The target is a DUF5615 domain-containing protein from Verrucomicrobiae.

Target sequence: MKETKFLIDAQLPPALARFLAAKTGTAIHVADLGAKDAADSWIWEKALSEGWVLVTKDEDFPMRAALAKDAPVIVWIRFGNTSRKELLRRIEPMVDLWIERIGEGERLLEVR

Starting minibinder: QNFAEFRSFPDYFLFLARRLRRVEADEGEDSPEAREIRREIRRVLRQYYAYKRRRRGRRARRRRRRRRRRRRRQ

Here is the predicted structure of the unmutated complex.
């Protein structure tokens, strides 16, 4: 069975990682790795080499993925700035769909 | 100023990138059409990064990385 595990970019709150971990079993925020200030290339390489789904608000990751030979699966949060509470409320009903679509081979999920 | 065009940049870029992949698969990496799409991608990226240098994207990422390193070196 394919394991879906999430790596949460620094721009998103650590609470999102805890929420996703509680729902899916595996999620981690870059700050939990001591990588809060890590370069984008480090985050990219970790996600790719270890099979993490990269969750980000940054458009640069999906743009890089579009030209790359190999890229991690990306969930791209495209709605605007919200409180942490509002972010979680909006994302919660989508997580099962993310997992389903990723399992079907989708490599970029845009969340509007 | 063309605000709609800049706001839709990632969508246009992704469209070009996906089209490039299709052309490469169908016609080869060095085909005339693939080269033309790469030229357009390069032009669009130049515009994007020039716009971002004036706004927040590149400054925010550079500030984040440099702020941490700057404090550690003090």

All structures and binding effects described here were computed, not measured.

The first design, D11Y+R21H, scored far below the starting sequence and could not be placed reliably on the target. In the binder's first helix, D11 had formed salt bridges with target R78 and R112, while R21 had hydrogen-bonded to the backbone of target A65, A66 and A68. Tyrosine lacks the charge and histidine the reach, so either swap could have mattered.

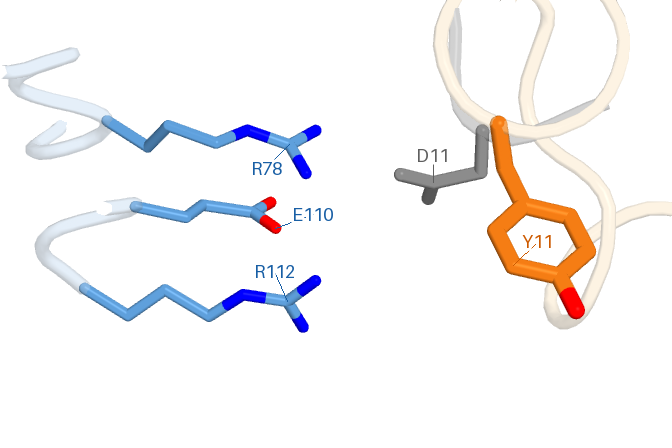
D11Y near target R78, E110 and R112, with the old side chain gray, the new one orange and target residues blue. Each close-up shows one of several predicted models, with close polar atoms joined by dashes; some don't hold up in repeat predictions, and the text doesn't count them.

P10W+D11E+R68A was predicted to be harmful, and its placement was uncertain. Binder P10 had rested against target E59 and W76, where tryptophan may have been too bulky. Glutamate kept the charge at position 11 but lengthened the side chain, and the binder's loop residue R68 had made no lasting contact.

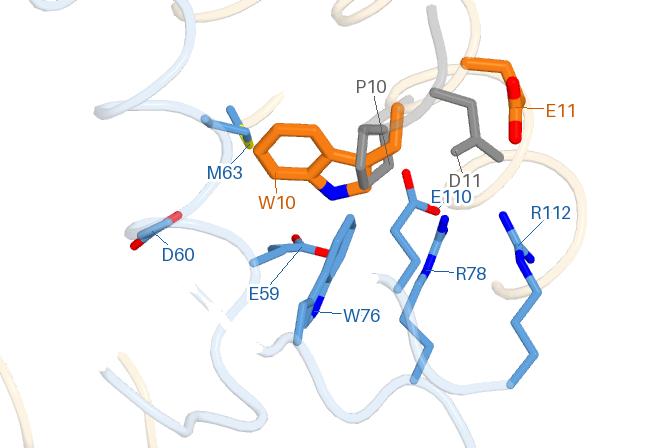
P10W and D11E laid onto the earlier pose, near target E59, D60, M63, W76, R78, E110 and R112.

F3L+F13V+Y49K ranked higher and became the parent sequence. In the first helix, F13 had touched target M63 and L67, whereas valine kept only M63. Binder L14 gained contacts with target M63 and L108, and R38 with L67, although Y48 lost its hydrogen bond to target D60. A smaller residue 13 may have let the helices settle better, but it was not tested alone. Neither L3 nor K49 engaged the target steadily.

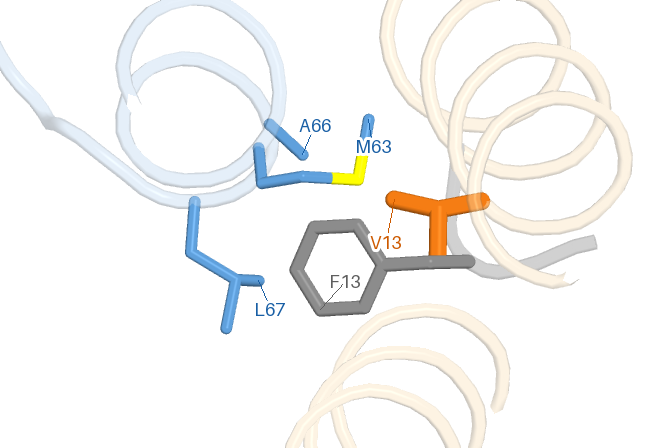
F13V beside target M63, A66 and L67.

D11L+E29M underperformed the parent sequence in silico. Leucine lay against target E110 but gave up the arginine salt bridges, and methionine lost the bridge from the binder's loop to target K69. The binder shifted, gaining some nonpolar contacts while L14 left target M63 and W76. The new packing apparently did not cover the losses.

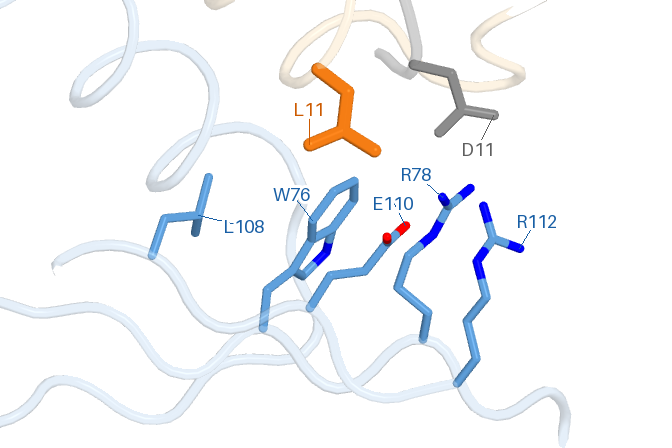
D11L with target W76, R78, L108, E110 and R112.

P10N+E29D+L45S was expected to reduce affinity sharply, and no dependable binding mode emerged. Binder P10 and second-helix L45 had both contacted target M63, a greasy side chain that polar replacements would cover poorly. E29D also shortened the acid that had reached target K69.

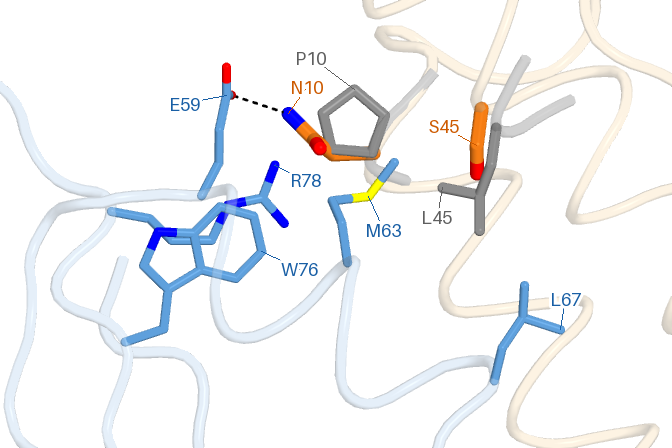
P10N and L45S with target E59, M63, L67, W76 and R78.

P10R+L14W also ranked far lower, with no trustworthy placement. Binder P10 had touched target M63, and L14 had nestled among M63, W76, L108 and E110. Both swaps added considerable bulk, which suggests crowding.

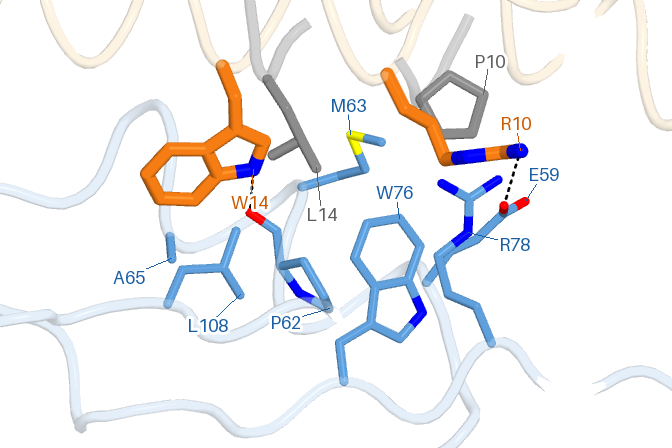
L14W and P10R with target E59, P62, M63, A65, W76, R78 and L108.

D11N+R18Y+E29G was predicted to be very harmful. Asparagine kept only a hydrogen bond to target R78 in place of the aspartate's salt bridges. First-helix R18 lost its pairing with target E110, and loop position 29 its pairing with K69. Removing so much complementary charge probably explained the drop.

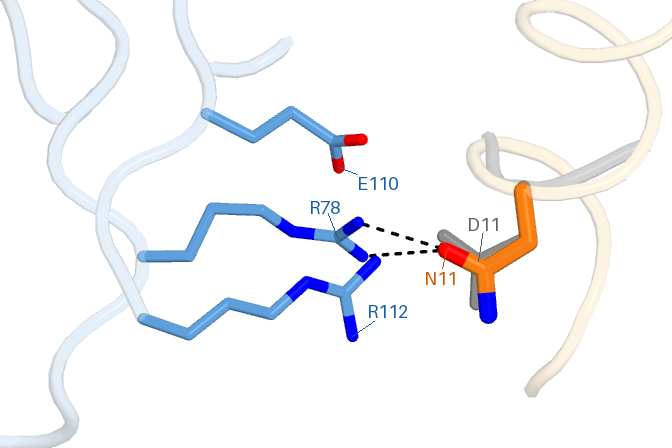
D11N near target R78, E110 and R112.

L20S+E29D was predicted to be harmless, scoring about level with the parent sequence, which was retained. Binder L20 had only grazed target A66, and neither new residue held a contact. The salt bridge to target K69 thus looked dispensable, pointing to the other swaps in earlier designs that changed E29.

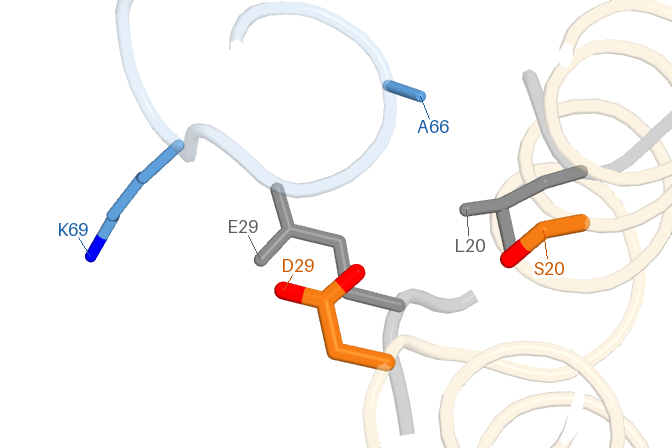
E29D and L20S with target A66 and K69.

F9Y+A60F scored above the parent sequence and replaced it. Neither binder position, 9 in the first helix or 60 in a loop, touched the target consistently before or after, and Y48 lost its contact with target M63. The contacts did not explain the gain.

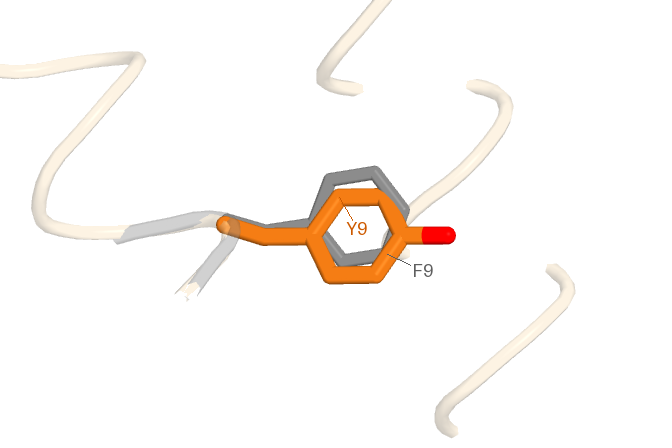
F9Y, with no target residue close enough to be drawn.

V13A+L20D underperformed badly in silico, leaving the binding mode unresolved. Alanine trimmed the binder side chain that had met target M63, and aspartate put a charge near target A66. Position 20 had tolerated serine, but that did not establish tolerance of an acid, so either swap could have been responsible.

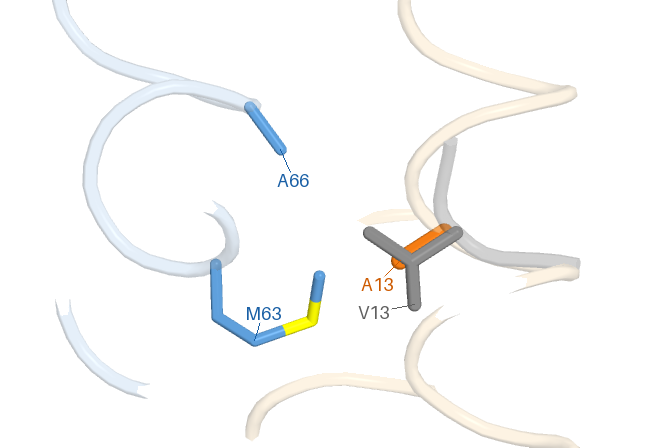
V13A beside target M63 and A66.

L14V+R61S was expected to enhance affinity and was carried forward as the parent sequence. Of the leucine's contacts with target M63, W76, L108 and E110, valine kept only L108. One helical turn along, however, binder R18 gained a salt bridge to target E106 and a hydrogen bond to the L108 backbone. The shorter side chain may have let R18 approach, though the loop swap R61S, which made no stable contact, could also have contributed.

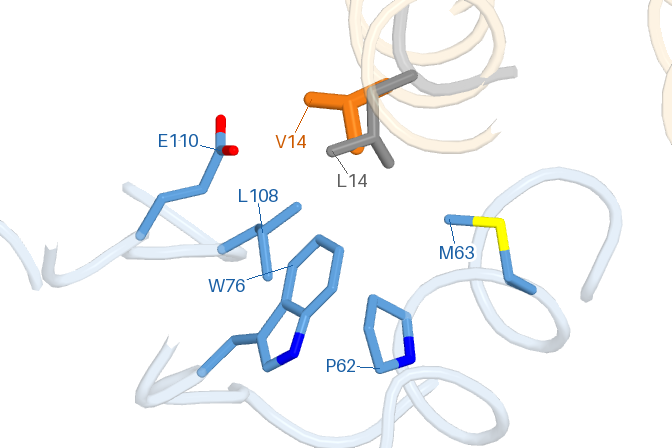
L14V with target P62, M63, W76, L108 and E110.

R18I+R38M ranked far below the new parent sequence and gave no reliable complex. An isoleucine side chain could not reproduce binder R18's bonds to target E106, E110 and the L108 backbone. In the second helix, R38 had lain against target L67, a role methionine could plausibly fill, so R18I seemed the likelier cause.

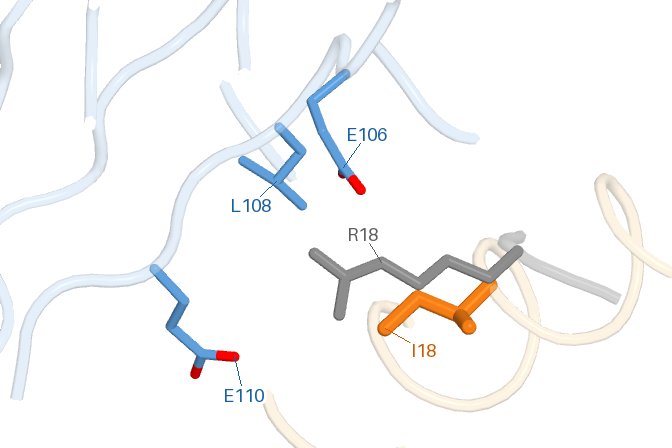
R18I near target E106, L108 and E110.

R18I+R21I+I41L was predicted to be strongly harmful. Binder I18 had no steady partner, and I21 merely brushed target R107 instead of hydrogen-bonding to the backbone of A65 and A66. Second-helix position 41 kept its contact with target L67. The binder moved, bringing L45 against L67 and Y48 against M63, which apparently could not replace the arginines' polar bonds.

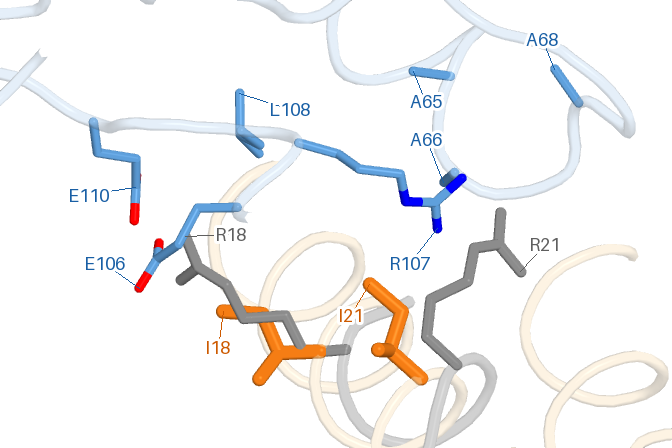
R21I and R18I with target A65, A66, A68, E106, R107, L108 and E110.

D11G+R18K+I41L scored far lower as well. Glycine lost the salt bridges to target R78 and R112 and may have loosened the helix. Lysine still paired with target E106 but missed E110 and the L108 backbone, which arginine's broader head had also engaged. Binder L41 added target A66 to its L67 contact, P10 reached W76 and L45 reached L67, yet extra packing again seemed a poor trade.

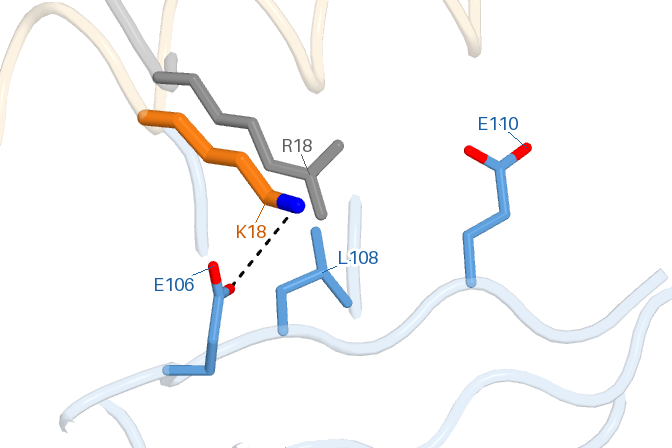
R18K near target E106, L108 and E110.

Y9F+P10A+Q47E was expected to reduce affinity greatly. Binder F9 and A10 both formed backbone hydrogen bonds to target E59 and touched M63, with A10 also meeting W76. Position 47 in the second helix stayed out of contact. Proline lacks a backbone NH, so replacing it may have encouraged the accompanying shift in pose. Despite further new contacts, binder D11 lost target R112, V14 lost L108 and R18 lost E106.

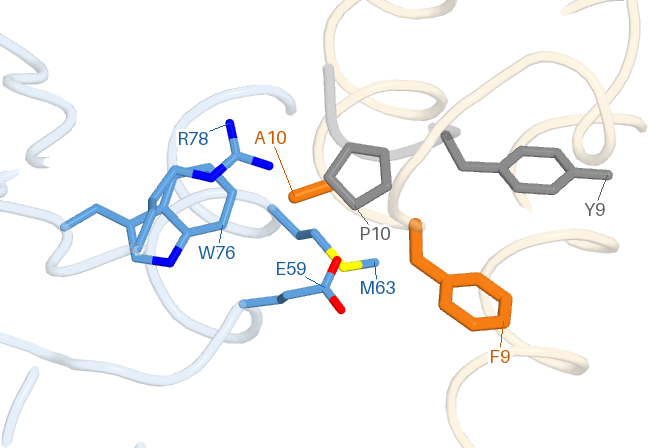
P10A and Y9F with target E59, M63, W76 and R78.

With L45Y+Y48R, the design ranked far lower and had no convincing placement. In the binder's second helix, L45 had touched target M63, while Y48 had both leaned on and hydrogen-bonded to target E59. Tyrosine may have crowded M63, and arginine, despite its suitable charge, may not have matched the ring's fit.

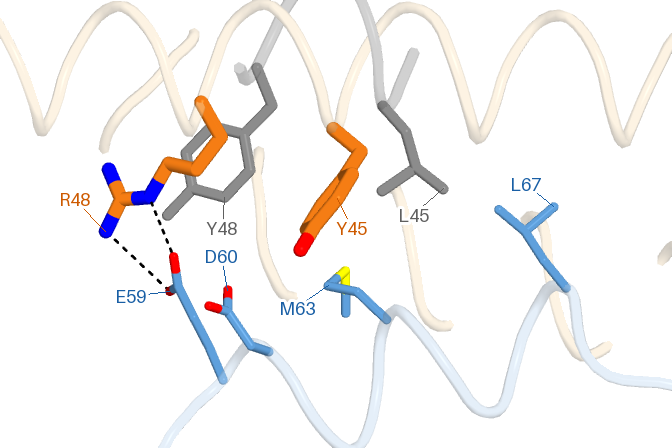
L45Y and Y48R with target E59, D60, M63 and L67.

The best design overall was the one produced by L14V+R61S, which also carried F3L+F13V+Y49K and F9Y+A60F. It ranked far above the start, with a confidently predicted interface.

Final sequence: QNLAEFRSYPDYVVFLARRLRRVEADEGEDSPEAREIRREIRRVLRQYKAYKRRRRGRRFSRRRRRRRRRRRRQ

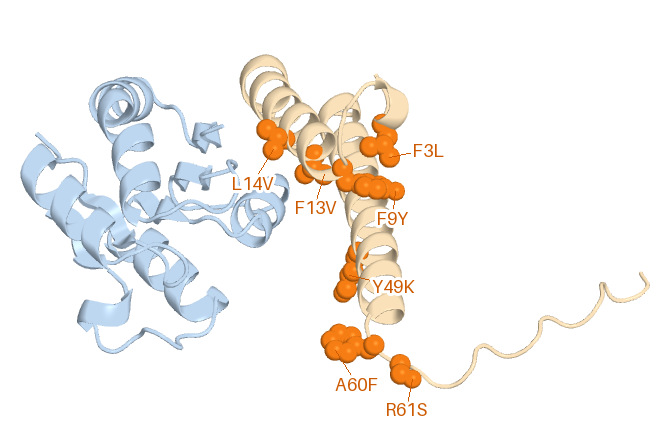
The final complex, with the target pale blue, the binder pale orange and side chains that differ from the start as orange spheres.

For this target, the predictions favored modest nonpolar side chains alongside well-placed charges. Binder P10, V13 and L45 covered target M63, V14 met L108, A17 met A66, and R38 and I41 lay against L67. The preferred polar residues were aspartate at binder 11 for target R78 and R112, arginine at 18 for E106, E110 and the L108 backbone, and arginine at 21 for the backbone of A65 and A66. Binder Y48 engaged target E59, and K52, which was never varied, paired with E59 and D60.

The predictions argued against replacing P10, D11 or R18, putting bulky aromatics at binder 14 or 45, shrinking 13 to alanine, or trading the first helix's polar bonds for more packing. The loop's bridge to target K69 appeared optional. Since every design combined swaps, these preferences for individual positions remain inferences.